The target is a DUF5004 domain-containing protein from Leptospirillum. Its site is a mostly β-strand surface, with a hydrophobic patch among polar and charged residues and a pair of helical arginines alongside.

Target sequence: MIFRNRLKVKKPDFIHLSKTVVCATSLLMMIGFAACSDTVELTPAQKELYSSWKIADKVRLAYRSKDTDSLLGLVSPDLTKEWDLQKKLESLFLGMARTGLHLEMDSGVWDPETGTVIYKAHWTFVGMITQGSPKLFKTGECRIWVRLPQNNGKASIQKIVGDNFFLISLPKKKMVGGGGL

The starting minibinder, 73 residues long: SKKLYKKFMKKMLEKAKKILRKAAKENPGFPEPDIVAANVQKFAKKYNLSKKDAEKLLALAYDFVMELKKKKK

This is the structural model for those sequences.
């Protein structure tokens, strides 16, 4: 789904060109020559889409491996501190034998005010509690603000509003096997 | 009514079990939790299930698949 959504970002540029019908034939020739003479690169919007796809995959892999450091590397240092994220993730992973998170993000919307792409996301968490067979199942929806990579940087999550998949906590009561939450 | 809801959820549970059994055949890493999560999320979207219903079906279907694996049929 992510790959199909990223392709739709190309349309707005072409729509503006179509307003000049008289120049359409000449413009197509000029676009053709420019495409042949220039090295084809991803547009800024396409680069943004690839960054969001990498985030969803990195979250999945980090939860699969219970890799706290990889998850810390996906968020800004301010959020790591605000959420006390390292302690919360270590507590979760210590209490879980196995974890997994499936994260889907839409194509996103550019926000020039904050210099971020805002994604709508839907996620599902499955976890096995370390003692016996109790299980934790959660779903959620949220919006995710992502600062795009610059120079040597990586995409970094700046804000989450809604159900925060970084802040999943163990249930307060012991679970008996066979039941859901 | 409660009786109709129970019939619906029983039907949905059988569909969820079929999807998870198919995933188990097709994915060498099954039952990795993220693979289970992805399949249940897709299933819930297909049938427009509420969050509560999807979580309940996930719990029941996951327990069924794990019990089959333990029995080693």
């Amino acid at each position: 789904m992510i790959f199909r959504n990223r392709l739709k970002v190309k349309k707005p540029d072409f729509i503006h060109l179509s307003k000049t019908v008289v120049c359409a034939t000449s413009l197509l020739m000029m676009i053709g020559f420019a495409a042949c003479s220039d090295t084809v690169e991803l547009t800024p919007a396409q680069k943004e889409l690839y960054s969001s796809w990498k985030i969803a995959d990195k979250v999945r892999l980090a939860y699969r491996s219970k890799d706290t450091d990889s998850l810390l590397g996906l968020v800004s240092p301010d959020l790591t501190k605000e959420w006390d994220l390292q302690k919360k993730l270590e507590s979760l992973f210590l209490g879980m034998a196995r974890t997994g998170l499936h994260l889907e993000m839409d194509s996103g919307v550019w926000d020039p005010e904050t210099g971020t792409v805002i994604y709508k996301a839907h996620w599902t968490f499955v976890g096995m509690i370390t003692q016996g067979s109790p299980k934790l199942f959660k779903t959620g929806e949220c919006r995710i603000w992502v600062r795009l990579p610059q120079n040597n940087g990586k995409a970094s999550i700046q804000k989450i509003v809604g159900d925060n998949f970084f802040l999943i906590s163990l249930p307060k009561k012991k679970m008996v096997g066979g039941g859901g939450l | 009514s409660k009786k109709l809801y129970k019939k619906f959820m029983k039907k949905m549970l059988e569909k969820a079990k079929k999807i998870l059994r198919k995933a188990a055949k097709e994915n060498p890493g099954f039952p990795e939790p993220d693979i289970v999560a992805a399949n249940v999320q897709k299933f819930a979207k297909k049938y427009n299930l509420s969050k509560k219903d999807a979580e309940k079906l996930l719990a029941l279907a996951y327990d069924f698949v794990m019990e089959l694996k333990k029995k080693k049929k």

The binder lays helices 2 and 3 against this site, and each candidate is made from the best design so far, the reference. All structures here are modelled, so every effect on binding is a prediction rather than a measurement.

The first candidate is D34Y/Y62F. Binder Asp34, in helix 2, forms salt bridges with target Arg60 and Arg64, while Tyr62, in helix 3, rests on target Phe137. The modelled interaction gets much weaker, with no reliable placement of the binder. Losing the carboxylate beside the arginines is a plausible cause, though the substitutions cannot be separated.

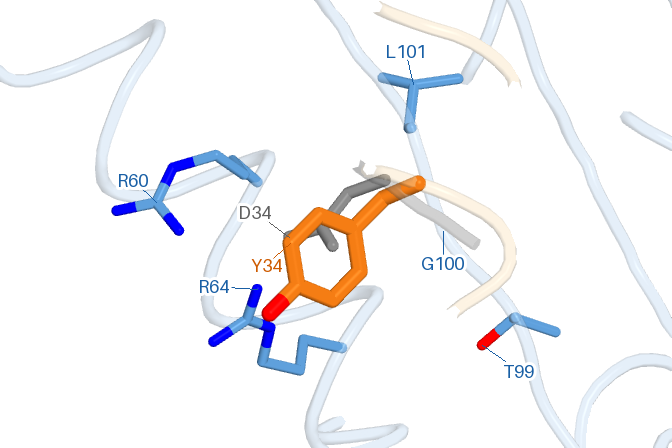
D34Y overlaid on the reference pose near target Arg60 and Arg64, with the old side chain gray, the new one orange and target residues blue. Only one of the repeated predictions is pictured each time, with dashes for its possible hydrogen bonds; a bond that most other predictions lack is treated as absent in the text.

In E32Y/P33A/E55Q, the original loop residue Glu32 pairs with target Arg98; Pro33, in helix 2, touches target Arg98, Thr99 and Val126; and Glu55, in helix 3, hydrogen-bonds to target Thr139. This candidate scores far below the reference and has no dependable pose. Removing two acids may leave a lysine-rich binder poorly matched to the target's basic residues.

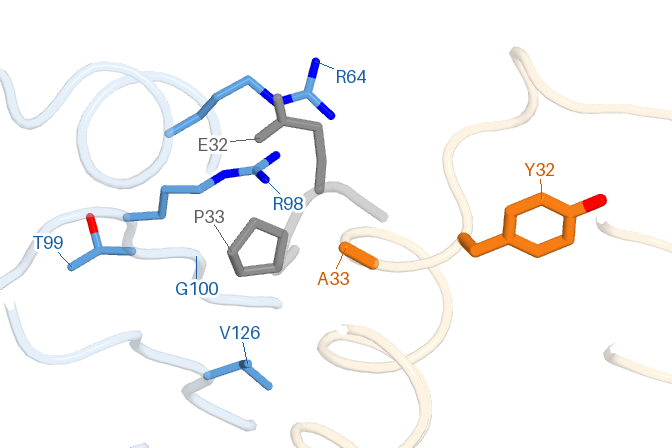
P33A and E32Y overlaid on the reference pose beside target Arg64, Arg98 and Val126.

P33K/E55Q changes the same proline and helix 3 glutamate, sparing binder Glu32. It is predicted to bind far more weakly, and its contacts are uncertain. Lysine could be repelled by target Arg98, although E55Q may also contribute.

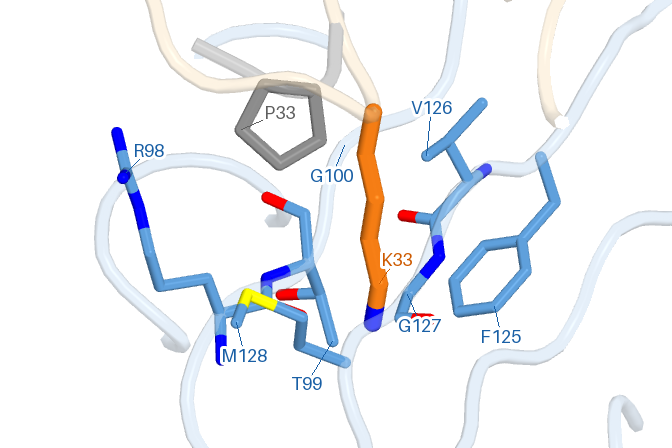
P33K overlaid on the reference pose near target Arg98, Thr99 and Val126.

P33V/L58N replaces the proline along with Leu58, which reaches from helix 3 to target Val126 and Phe137. The result falls far below the reference. In a shifted pose, Val33 meets target Gly100 and Val126, Asn58 keeps only Phe137, and binder Asp34 loses its bridge to Arg64. A polar amide probably suits this hydrophobic patch poorly.

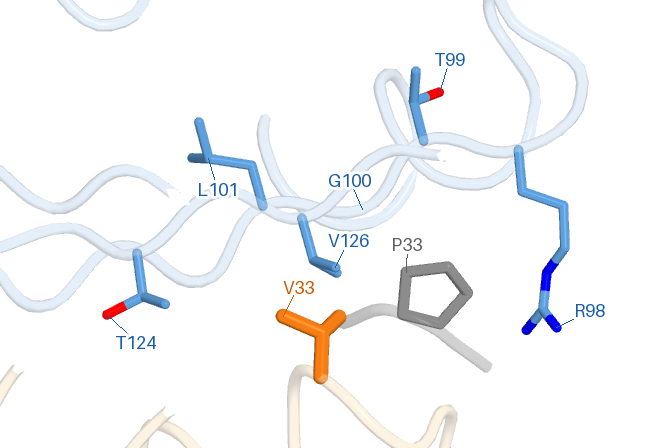
P33V with target Arg98, Gly100 and Val126.

K18P/K45R alters Lys18 in helix 1, which has no stable target contact, and Lys45 in helix 2, which pairs with target Glu104. The modelled interaction gets stronger, making this the reference. Arg45 bridges to both Glu104 and Asp106 of the target and lies against His122. As the pose shifts, binder Tyr62 gains target Val126, and binder Asp34 loses its bridge to Arg60. The broad guanidinium group is the likelier source of the gain, but a proline could also reshape helix 1.

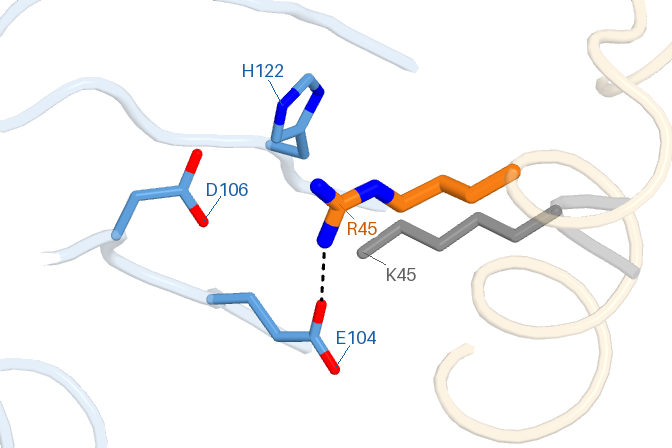
K45R with target Glu104, Asp106 and His122.

Q41S/L58I combines a change to the leucine on the hydrophobic patch with one at Gln41 in helix 2. That glutamine contacts target His102 and Trp123 and hydrogen-bonds to the target backbone at His122 and Thr124. Predicted binding is weaker. The binder shifts, Ser41 only grazes target His102 and Thr124, and Ile58 trades target Val126 for Thr124. Serine is presumably too short to reach the strand backbone.

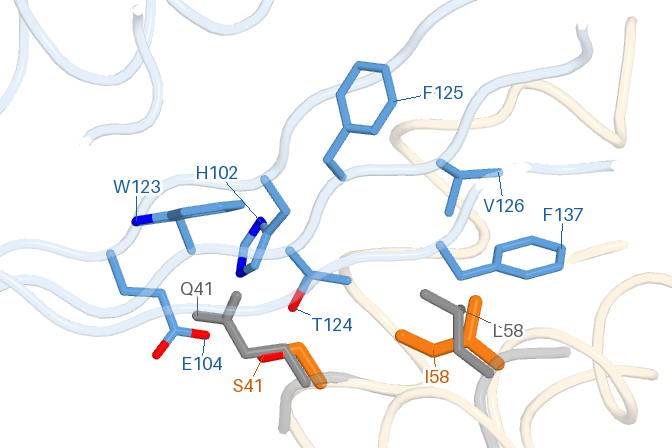
Q41S and L58I with target His102, Thr124, Val126 and Phe137.

A37Y/E55I involves Ala37 in helix 2, sitting against target Thr124, and Glu55, bonded to the backbone of target Thr139. It scores far below the reference, without a trustworthy pose. Tyrosine may be too bulky for the space, and isoleucine's side chain cannot hydrogen-bond.

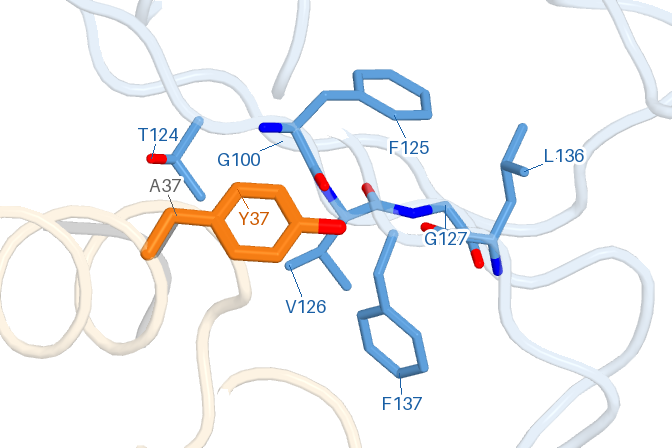
A37Y overlaid on the reference pose near target Thr124, Val126 and Phe137.

D34L/K51L/Y62M replaces the binder's salt-bridge partners for target Arg64 and Asp163, plus the tyrosine lying on target Val126, Met128, Lys135 and Phe137. The modelled interaction weakens sharply, leaving the placement unresolved. Losing either charge pair, or the aromatic ring, could be responsible.

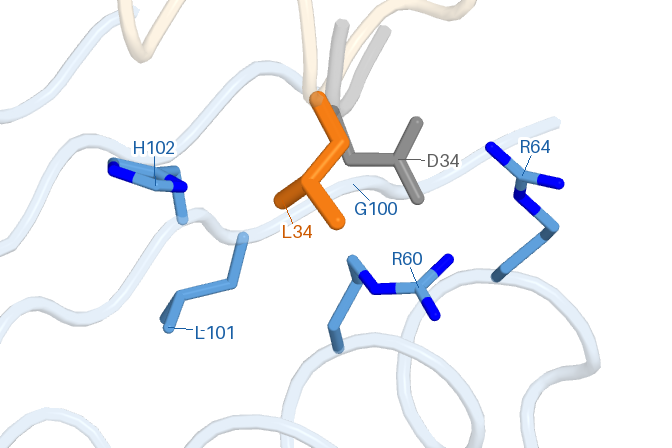
D34L overlaid on the reference pose near target Arg60, Arg64 and Gly100.

D34L/A54Q changes the aspartate again, now with Ala54 in helix 3, which just brushes target Thr139. This candidate is predicted to bind much more weakly, and no clear pose emerges. Since the alanine makes so little contact, suspicion falls on the missing acid.

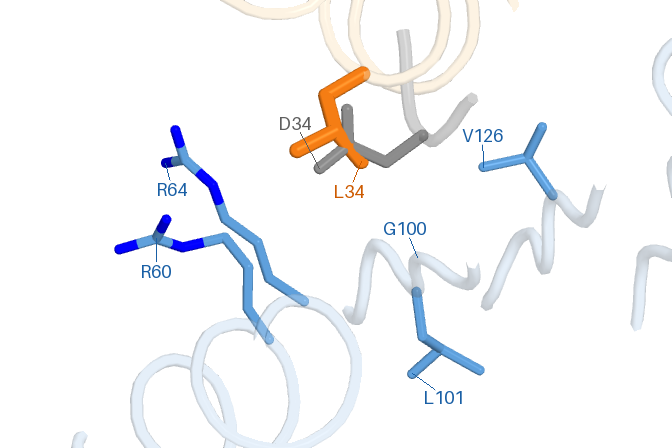
D34L with target Arg60, Arg64 and Gly100.

K52E/Y62W changes two helix 3 residues: Lys52, without a lasting target contact, and Tyr62 on the hydrophobic patch. It scores above the reference and takes its place. Trp62 touches the same target residues as tyrosine, and the backbone of binder Pro31 gains a hydrogen bond to target Arg98. The larger indole may cover the patch more fully, though reducing the binder's positive charge could help too.

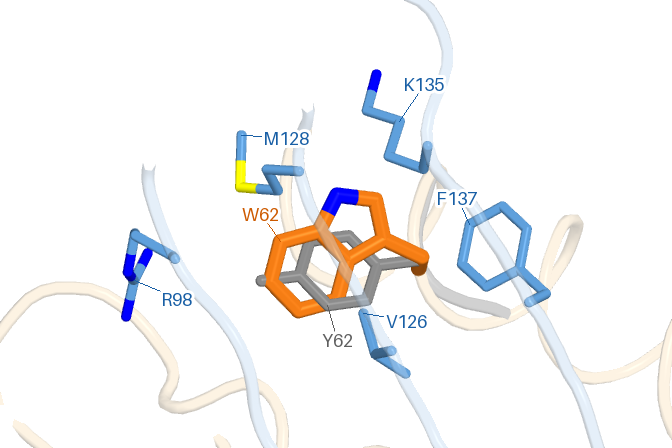
Y62W with target Val126, Met128, Lys135 and Phe137.

F30L/P33A takes loop residue Phe30, which has no regular target partner, together with the proline against target Arg98, Thr99 and Val126. The modelled interaction gets weaker. Leu30 skims target Arg64, Ala33 retains only Val126, and the backbone bond to Arg98 disappears. Despite some new contacts elsewhere, the proline's shape and rigidity may be missed.

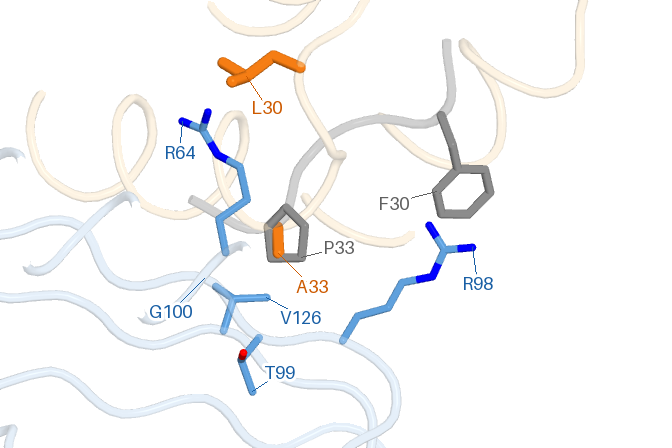
P33A and F30L with target Arg64, Arg98 and Val126.

D34L/R45Y/L58Y replaces the residues paired with target Arg64 and Glu104, and the leucine against target Thr124, Val126 and Phe137. Predicted binding is far weaker. With no reliable pose to inspect, lost salt bridges and crowding at the patch both remain possible explanations.

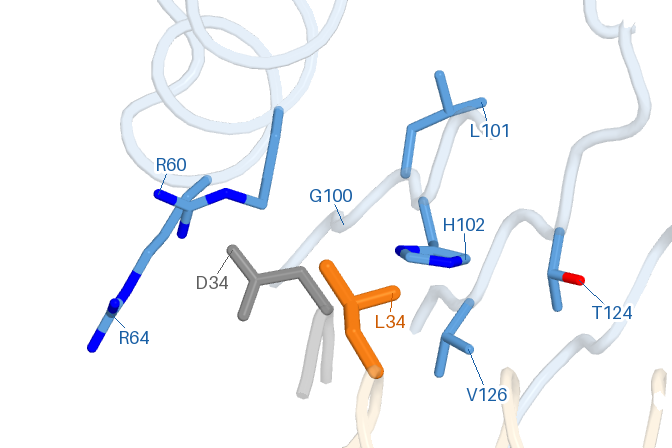
D34L with target Arg60, Arg64 and His102.

K7E/P31A/Y47K spans helix 1, the loop and helix 2. Of the original residues, only Pro31 steadily engages the target, through its backbone bond to Arg98. The candidate is predicted to bind more tightly and becomes the reference. None of the new residues holds a target contact; binder Arg45 gains a hydrogen bond to target His122, while binder Pro33 loses Thr99. These small changes do not clearly explain the gain.

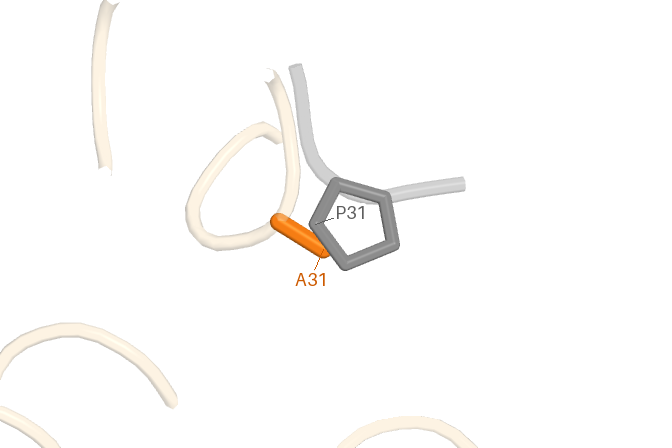
P31A, with no target residue near enough to be drawn.

L58D/W62F alters two residues that share target Val126 and Phe137. It scores far below the reference, and the binder cannot be placed with confidence. Burying a carboxylate there is probably costly, and the smaller ring may add to the loss.

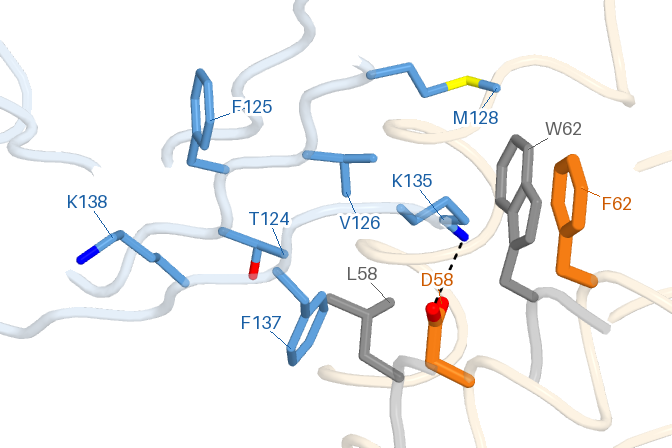
W62F and L58D with target Val126, Met128 and Phe137.

D34S/Q41H/E55H replaces the acid paired with target Arg64 and the side chains bonded to the target backbone at His122, Thr124 and Thr139. The modelled interaction gets much weaker, with no convincing pose. The replacements are all polar, which suggests that charge and geometry matter beyond polarity alone.

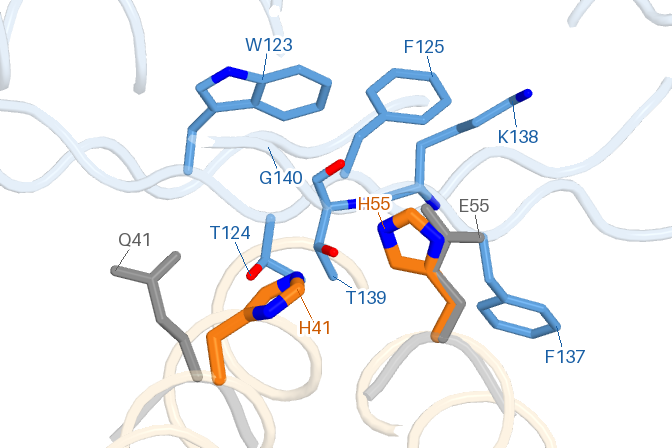
Q41H and E55H overlaid on the reference pose near target Thr124, Lys138 and Thr139.

The best design is therefore K7E/K18P/P31A/K45R/Y47K/K52E/Y62W, which scores far above the start and has a confidently predicted interface.

Its sequence: SKKLYKEFMKKMLEKAKPILRKAAKENPGFAEPDIVAANVQKFARKKNLSKEDAEKLLALAWDFVMELKKKKK

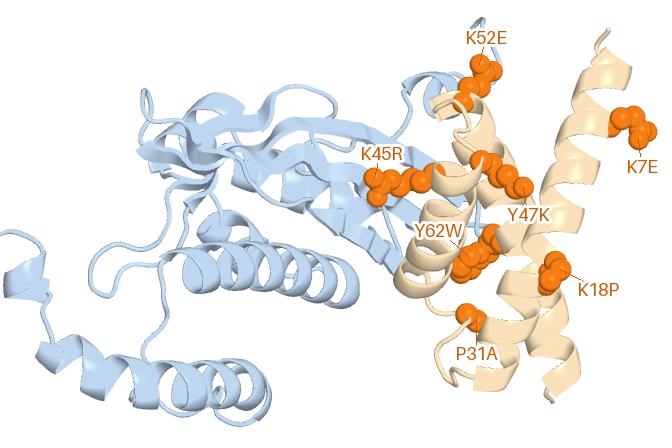
The final complex, with the target pale blue, the binder pale orange and side chains that differ from the start as orange spheres.

For this target, the predictions favor hydrophobic packing surrounded by well-matched polar groups. Binder Leu58, Ala59 and Trp62 cover the patch around target Phe137, which appears to prefer an aliphatic side chain at binder position 58 and a large aromatic at 62. Binder Gln41 and Glu55 supply the reach to hydrogen-bond with the strand backbones. Binder Glu32 and Asp34 offer acids to target Arg98 and Arg64, while binder Arg45 and Lys51 offer positive charges to target Glu104 and Asp163. Where helix 2 lies close, the binder keeps compact Pro33, Ala37 and Ala38.

Because substitutions always come in groups, each preference is an inference. Taken together, the predictions argue against removing the binder's acid at 34 or 55, replacing its proline at 33, shortening 41, adding bulk at 37, or making 58 polar.